# Editing a minibinder against SecB

The target was the preprotein translocase subunit SecB from Bacteroidota.

Target sequence: MQKAAFSIINYQFDKVSIDLNNHNSKDLSLSFDTSGIYFNENQNFELRFVVKVAQNTDENPFAEISCKGTFKFENIDSFDNIPEFFYRNSIAILFPYVRAYLSLVTTQANVPGIILPTLNLSNLESELKKNTTQI

Starting binder sequence: GPRVFRFRVDGYEFELILDPEANTLLLRMRNGDNVEEFEFEADFDRDQVFEFEDDDGEVWVLALPFPLLLR

Co-folded model of the target and the binder:
């Protein structure tokens, strides 16, 4: 946890979708997406972390969750001054919550629990930087 | 005996081999014909998080809820 410069102040799962019509085997494919919004009014950063789980393809997921994490910066007054380590570290902070919620939701749907075992942190960091806007 | 889990993430194929008697895990990562292996010491009584770097220099996070996986 790197945190003299920023801290998480909230997280919320605002989309949960389970469609068991798309679940028919044990071979699962997971995909992840990250995007962000920087708010100039209050120097908050909203990170969206999306996970989709599909059978043998990414096109028709049987499980999708979206997590919105809100971070607050200290000693930063513009988008251009966001430290590079924020993008990696914010994802790492949210990942355990996303993993736990996916496992909870899939277990409660009485399917074999889905474990989010690994993600490419470098790729998601790069994607987050690319897909971040400011308002 | 060892427990084996298979999954795909972002088009990569993974095989996770847990050996509770040896307190080790082996992660095999396949991208086409390219196969990489990573070995870690593991405490199977608690959740653990590992970081590793592939041959392309990309950093990955492996987060495993071992008590849940091994019950």
């Amino acid at each position: 946890m790197q945190k003299a410069a920023f801290s998480i102040i909230n997280y919320q799962f605002d989309k949960v979708s389970i469609d068991l019509n798309n679940h028919n085997s044990k071979d699962l494919s997971l995909s992840f997406d990250t995007s962000g919004i920087y708010f100039n009014e209050n120097q908050n950063f909203e990170l969206r972390f999306v996970v989709k789980v599909a059978q043998n393809t990414d096109e028709n997921p049987f499980a999708e969750i979206s997590c919105k994490g809100t971070f607050k910066f200290e000693n930063i007054d513009s988008f251009d001054n966001i430290p590079e380590f924020f993008y990696r570290n914010s994802i790492a902070i949210l990942f355990p919550y996303v993993r736990a919620y996916l496992s909870l939701v899939t277990t409660q749907a009485n399917v074999p629990g889905i474990i989010l075992p690994t993600l490419n942190l470098s790729n998601l960091e790069s994607e987050l930087k690319k897909n971040t806007t400011q308002i | 005996g060892p427990r084996v889990f298979r999954f795909r993430v972002d088009g990569y194929e993974f095989e996770l081999i847990l050996d509770p008697e040896a307190n080790t895990l082996l992660l095999r990562m396949r991208n086409g014909d390219n196969v990489e292996e990573f070995e870690f010491e593991a405490d199977f009584d608690r959740d653990q998080v590992f970081e590793f770097e592939d041959d392309d220099g990309e950093v990955w996070v492996l987060a495993l809820p071992f008590p849940l996986l091994l019950r």

Every structure and every verdict on binding below came from computation, not from experiment.

## Trial 1: p.Phe7Tyr + p.Phe14Tyr + p.Ala63Leu

The calculation disfavored p.Phe7Tyr + p.Phe14Tyr + p.Ala63Leu relative to the starting design, the first parent. Both binder phenylalanines had rested on target Thr118, while binder Ala63 lay against target Phe95 and Arg99 and paired backbones with Pro117. The variant could not be placed reliably. Leucine may have crowded the alanine's site, although the added hydroxyls could also have mattered.

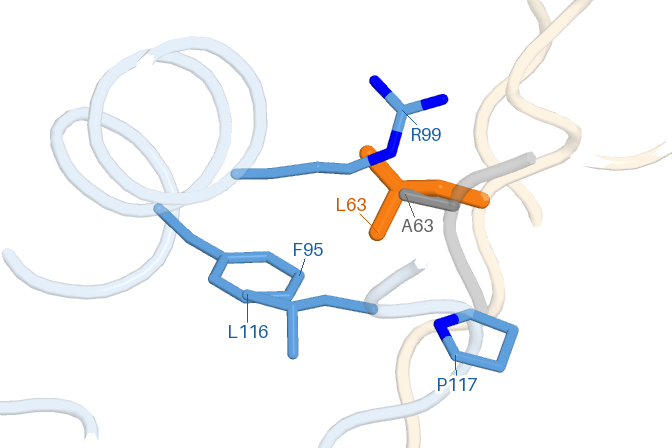
The p.Ala63Leu edit, with the old side chain gray, the new one orange, and target Phe95, Arg99, Leu116 and Pro117 blue. In every panel, a dashed line is a polar contact in that particular model; only those that persist from model to model count as bonds in the text.

## Trial 2: p.Val61Ala + p.Leu62Pro

The p.Val61Ala + p.Leu62Pro variant was predicted to bind more weakly. In the parent's sixth strand, Val61 touched target Phe95 and Leu121 and paired backbones with Leu119, while binder Leu62 met target Pro117. No dependable complex emerged. Alanine offers less hydrophobic surface and proline lacks a backbone amide hydrogen, so either could have undermined this strand.

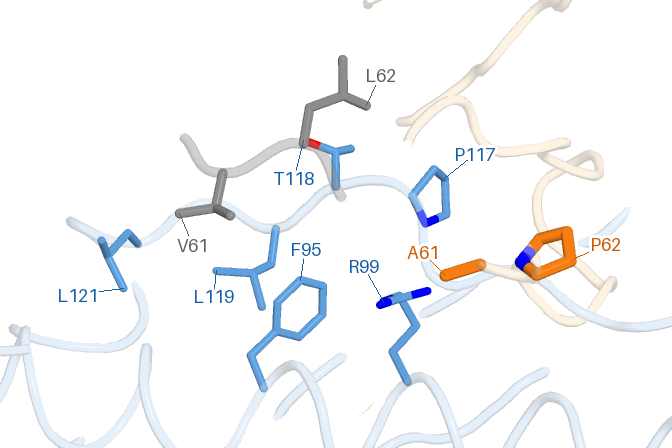
The p.Val61Ala + p.Leu62Pro variant laid onto the parent's pose, beside target Phe95, Pro117, Leu119 and Leu121.

## Trial 3: p.Phe5Ala + p.Leu16Ala + p.Glu58Asn

With p.Phe5Ala + p.Leu16Ala + p.Glu58Asn, the design came out far ahead in the prediction and became the parent. Binder positions 5 and 16 made no consistent target contact before or after. Binder Asn58 stayed against target Asn120 and Ser122 but lost glutamate's hydrogen bond to Asn120.

Elsewhere, binder Val9 left target Thr118, while the binder loop residues Pro65, Phe66 and Pro67 gained contacts with target Arg99, Pro117 and Ile115, respectively. Trimming two bulky side chains may have let that loop settle differently, but no edit was tested alone.

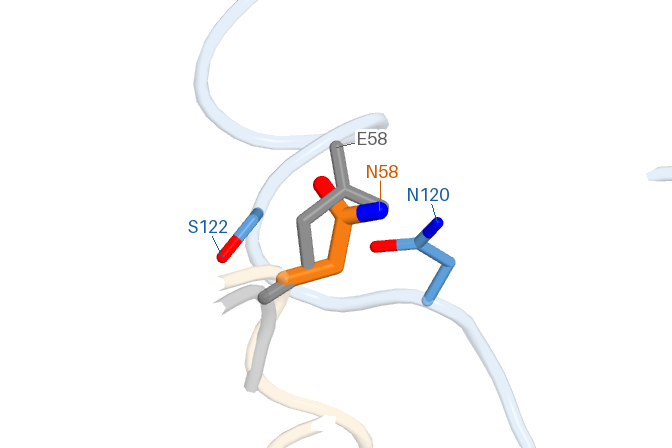
The p.Glu58Asn edit beside target Asn120 and Ser122.

## Trial 4: p.Gly57Leu + p.Val59Ile

The pair p.Gly57Leu + p.Val59Ile was strongly disfavored by the calculation. Binder Gly57 had grazed target Ser122, and binder Val59 had made backbone hydrogen bonds with target Leu121 and Ser122. The variant's placement was uncertain. Losing glycine's flexibility or adding bulk may have disturbed this pairing.

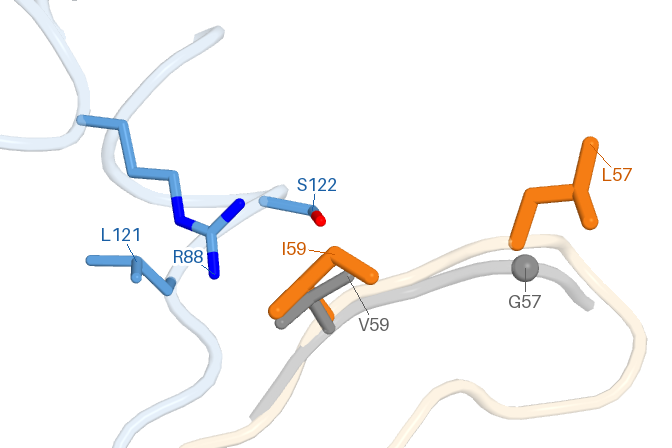
The p.Gly57Leu + p.Val59Ile edits near target Arg88, Leu121 and Ser122.

## Trial 5: p.Asp10His + p.Leu64Trp

Together, p.Asp10His + p.Leu64Trp were predicted to impair binding greatly. In a binder loop, His10 kept the backbone pairing with target Leu30 but exchanged aspartate's hydrogen bond to the target Phe32 backbone for packing against Phe32, Asn120 and Leu124. Binder Asn58 lost contact with target Asn120, and binder Trp64, like leucine, only brushed target Arg99. The new packing apparently did not offset the disruption.

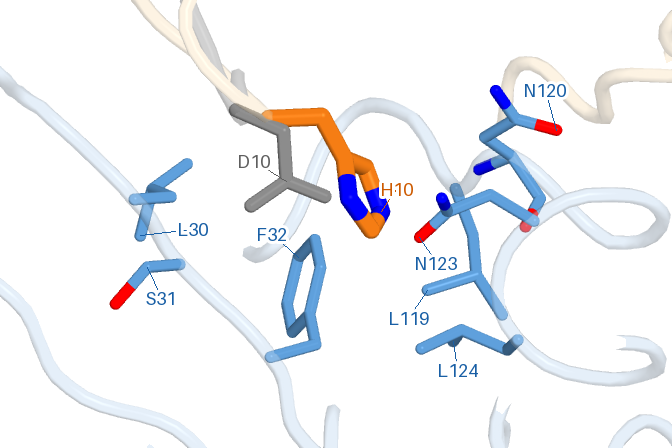
The p.Asp10His edit among target Leu30, Phe32, Asn120 and Leu124.

## Trial 6: p.Glu51Leu + p.Pro67Asp + p.Leu69Ile

The p.Glu51Leu + p.Pro67Asp + p.Leu69Ile variant came out behind in the prediction. Uncharged Leu51, in the binder's fifth strand, could not keep the salt bridge to target Arg88, a plausible cost. Binder Asp67 replaced packing against target Ile115 with a backbone hydrogen bond, and binder Ile69 hardly reached target Pro112.

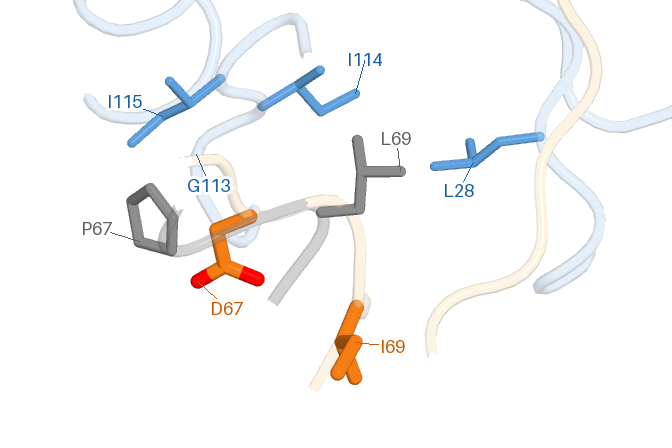
The p.Pro67Asp + p.Leu69Ile edits near target Gly113, Ile114 and Ile115.

## Trial 7: p.Val59Pro + p.Leu68Ile

Much weaker binding was predicted for p.Val59Pro + p.Leu68Ile. Binder Leu68 had only skimmed target Gly113 and Ile115, whereas binder Val59 had paired backbones with target Leu121 and Ser122. No reliable arrangement was found. Proline cannot donate a backbone hydrogen bond, making it the likelier cause.

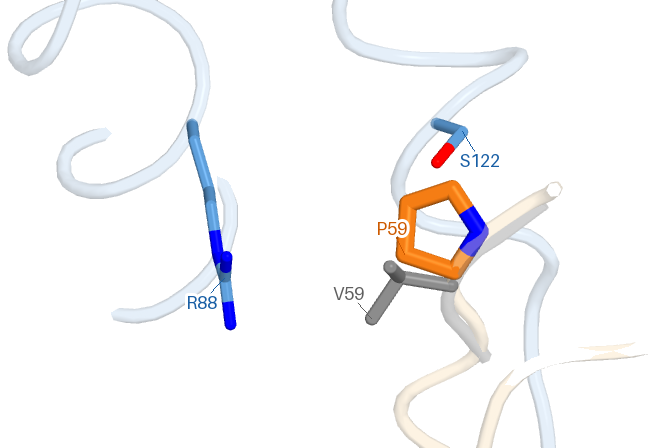
The p.Val59Pro edit near target Arg88 and Ser122, with the variant laid onto the parent's pose.

## Trial 8: p.Phe7Asn + p.Asp10Gln

The calculation heavily disfavored p.Phe7Asn + p.Asp10Gln. Phe7, in the binder's first strand, had leaned on target Pro117, and binder Asp10 had engaged target Leu30, Ser31 and Phe32. The new contacts could not be trusted. Asparagine probably supplied too little nonpolar surface, and glutamine may have fitted the loop poorly.

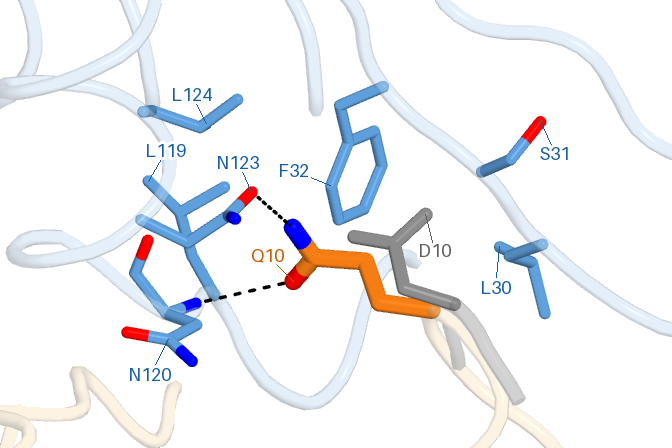
The p.Asp10Gln edit beside target Leu30, Ser31 and Phe32.

## Trial 9: p.Val9Tyr + p.Ala63Asp + p.Pro65Tyr

With p.Val9Tyr + p.Ala63Asp + p.Pro65Tyr, the design fell far behind in the prediction. Binder Val9 had nestled against target Leu30 and Phe32, while binder Ala63 and Pro65 both contacted target Arg99. The variant found no convincing position. Tyrosine may have been too large for position 9, or aspartate costly to bury at 63, even near an arginine.

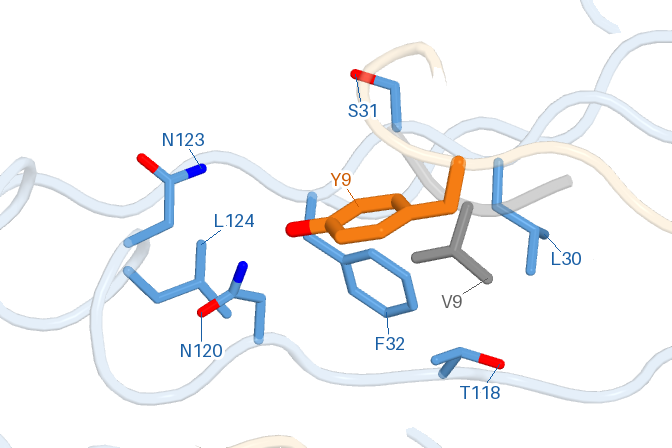
The p.Val9Tyr edit among target Leu30, Phe32 and Thr118.

## Trial 10: p.Asn58Asp + p.Pro65Phe + p.Leu69Arg

The p.Asn58Asp + p.Pro65Phe + p.Leu69Arg variant was predicted to bind more tightly and became the parent. Binder Asp58 restored a hydrogen bond to target Asn120. Binder Phe65 gave up proline's backbone bond to target Arg99 but packed against Ser103 and Pro117. Binder Arg69 reached target Thr107, whereas leucine had lacked a lasting partner.

Elsewhere, binder Ala5 gained target Ile114, binder Phe7 shifted from target Pro117 to Leu116, and binder Asp10 lost its bonds to target Leu30 and Phe32. The broad ring and long arginine may have helped by reaching the target helix, though the edits' contributions could not be separated.

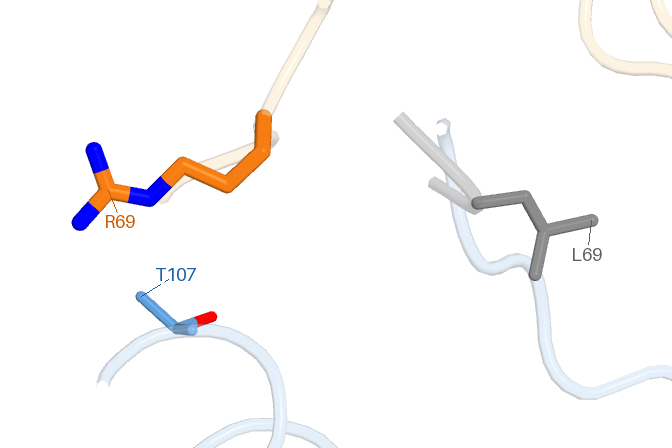
The p.Leu69Arg edit beside target Thr107, with the old binder laid onto the new pose.

## Trial 11: p.Val9Ser + p.Val59Phe + p.Leu70Arg

The edits p.Val9Ser + p.Val59Phe + p.Leu70Arg were predicted to impair binding. Binder Ser9 hydrogen-bonded to the target Thr118 backbone but abandoned valine's packing against Leu30 and Phe32. Binder Phe59 kept its backbone bonds and added contact with target Arg88 and Leu121, while binder Arg70 lost a faint touch on target Ile114. The lost hydrophobic packing at position 9 may have outweighed the gains.

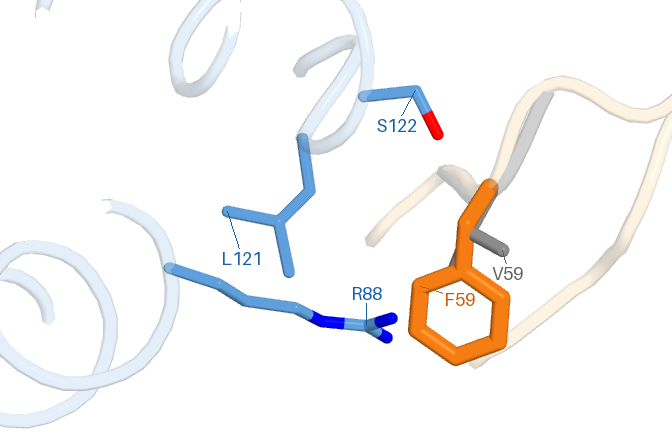
The p.Val59Phe edit beside target Arg88, Leu121 and Ser122.

## Trial 12: p.Phe7Tyr + p.Asp58Gln

The calculation favored p.Phe7Tyr + p.Asp58Gln, and both edits were carried forward. Binder Tyr7 preserved the ring's packing against target Leu30, Leu116 and Thr118 and added a hydrogen bond to Thr118. Binder Gln58 matched aspartate's contacts with target Asn120 and Ser122.

The added bond offered a plausible explanation, though glutamine may have contributed. The same tyrosine had been part of the disfavored first trial, suggesting that its companion edits or the different parent mattered there.

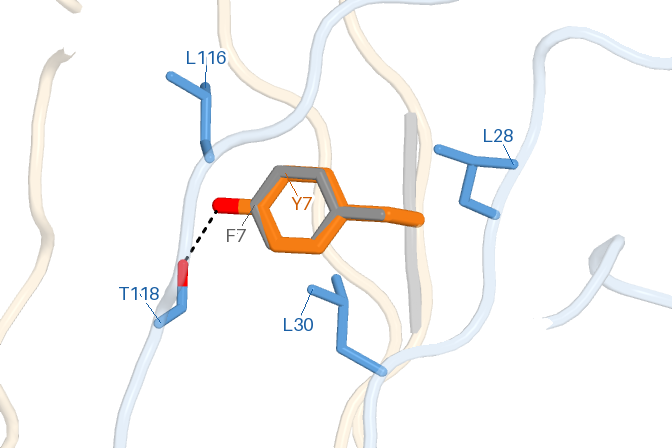
The p.Phe7Tyr edit among target Leu28, Leu30, Leu116 and Thr118.

## Trial 13: p.Ala5Pro + p.Arg8Lys + p.Val61Thr

The p.Ala5Pro + p.Arg8Lys + p.Val61Thr variant came out behind the new parent in the prediction. Binder Pro5 added contact with target Leu28 and Gly113. Binder Lys8 kept its backbone pairing but lost arginine's packing against target Ser29 and Asn56. Binder Thr61 no longer lay against target Phe95 and Leu121, a nonpolar patch that probably suited valine's methyl better than a hydroxyl.

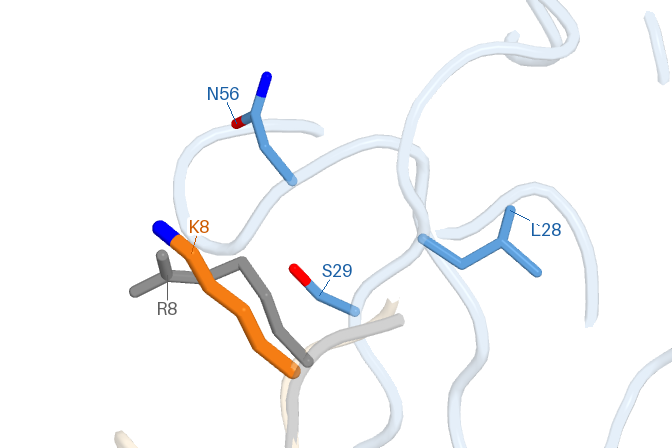
The p.Arg8Lys edit near target Leu28, Ser29 and Asn56.

## Trial 14: p.Phe14Thr + p.Arg69Ser

With p.Phe14Thr + p.Arg69Ser, the design was predicted to bind far more weakly. Thr14, in the binder's second strand, scarcely reached target Thr118, where phenylalanine had packed. Binder Ser69 lost arginine's contact with target Thr107 and its hydrogen bond to the Val111 backbone. Both replacements seemed too short for their sites.

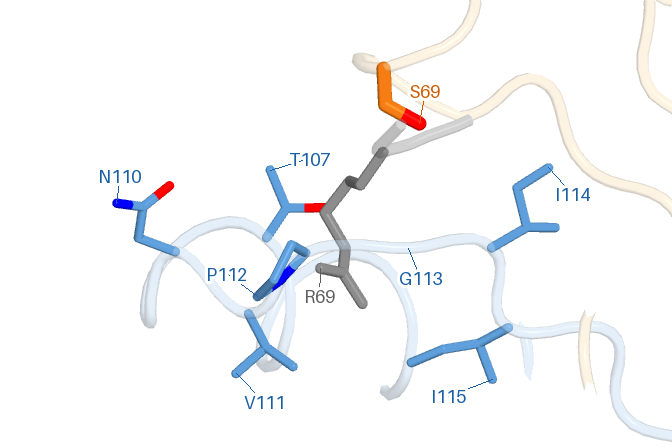
The p.Arg69Ser edit near target Thr107, Val111, Gly113 and Ile114.

## Trial 15: p.Asp10Tyr + p.Leu64Phe + p.Leu70Pro

The combination p.Asp10Tyr + p.Leu64Phe + p.Leu70Pro was disfavored by the calculation. Binder Tyr10 bonded to the target Phe32 backbone and met Asn120, where aspartate had become marginal. Binder Phe64, like leucine, only grazed target Leu116. Binder Pro70 lost leucine's packing against target Ile114, and binder Gln58 slipped off target Ser122. These mixed changes did not clearly explain the result.

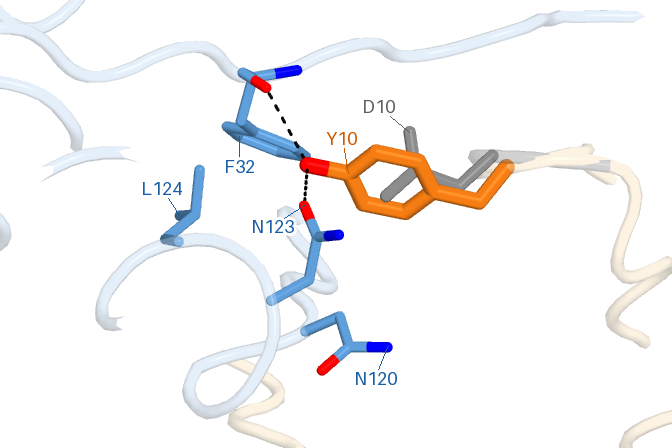
The p.Asp10Tyr edit among target Phe32, Asn120, Asn123 and Leu124.

## Trial 16: p.Ala5Tyr + p.Arg6Val + p.Val9Tyr

The edits p.Ala5Tyr + p.Arg6Val + p.Val9Tyr were predicted to impair binding severely. Along the parent's first strand, Ala5 touched target Ile114, binder Arg6 paired backbones with target Leu28, and binder Val9 met target Leu30 and Phe32. The variant yielded no trustworthy complex. As in trial 9, crowding at position 9 was plausible but not isolated.

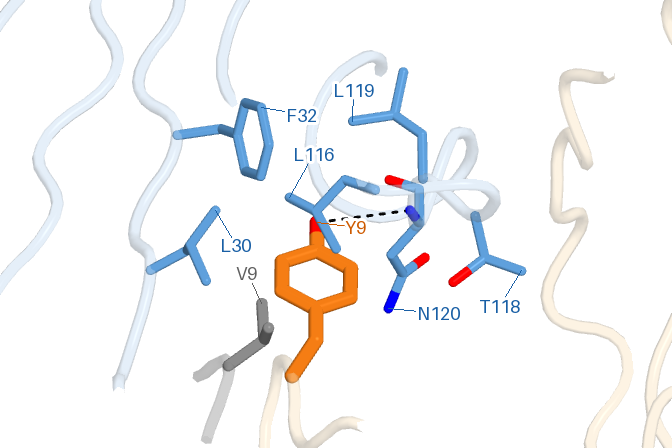
The p.Val9Tyr edit beside target Leu30, Phe32, Leu116 and Thr118.

## Trial 17: p.Arg8Gln + p.Ala63Arg

The p.Arg8Gln + p.Ala63Arg variant came out far behind in the prediction. Binder Gln8 retained its backbone bonds and contact with target Ser29 but lost Asn56. Binder Arg63 still paired backbones with target Pro117, yet packed against Pro96 instead of Phe95, Arg99 and Pro117. A long, positive side chain probably fitted poorly in a small site beside target Arg99.

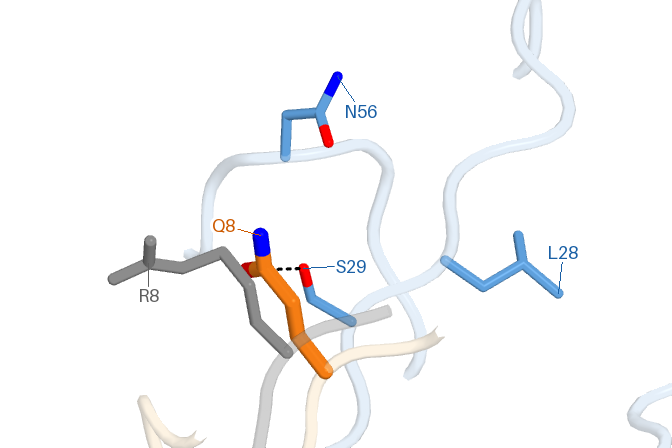
The p.Arg8Gln edit near target Leu28, Ser29 and Asn56.

## The final design and what SecB wants

The best design came from trial 12 and was predicted to bind far more tightly than the start. It carried p.Phe5Ala + p.Phe7Tyr + p.Leu16Ala + p.Glu58Gln + p.Pro65Phe + p.Leu69Arg, and its interface was modelled with confidence.

Final binder sequence: GPRVARYRVDGYEFEAILDPEANTLLLRMRNGDNVEEFEFEADFDRDQVFEFEDDDGQVWVLALFFPLRLR

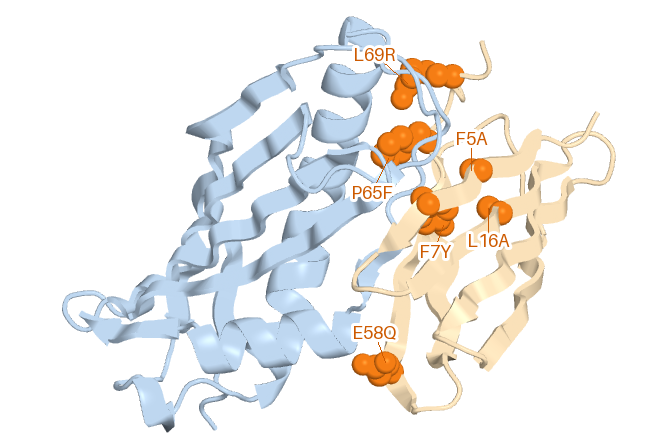
The whole final complex, with the target pale blue, the binder pale orange and side chains differing from the start as orange spheres.

The predictions favored a binder that paired backbones with two target segments: binder residues 6 and 8 with target Leu28 and Leu30, and binder residues 59, 61 and 63 along target Pro117 to Ser122. Around this frame, they favored compact hydrophobic valines at binder positions 9 and 61, small alanines at 5 and 63, and aromatic rings at 7, 14 and 60 against target Thr118, with Tyr7 adding a hydrogen bond.

The favored binders also offered a polar residue at 58 for target Asn120 and arginine at 8 for target Ser29 and Asn56. In the binder loop, Phe65 and Arg69 reached the target helix, and Leu70 covered target Ile114.

The calculations argued against proline in the binder's pairing strands, larger or charged residues at 63, bulky or polar ones at 9, smaller or polar ones at 61, and short side chains at 7, 14 and 69. Because every trial combined edits, each of these preferences remained an inference.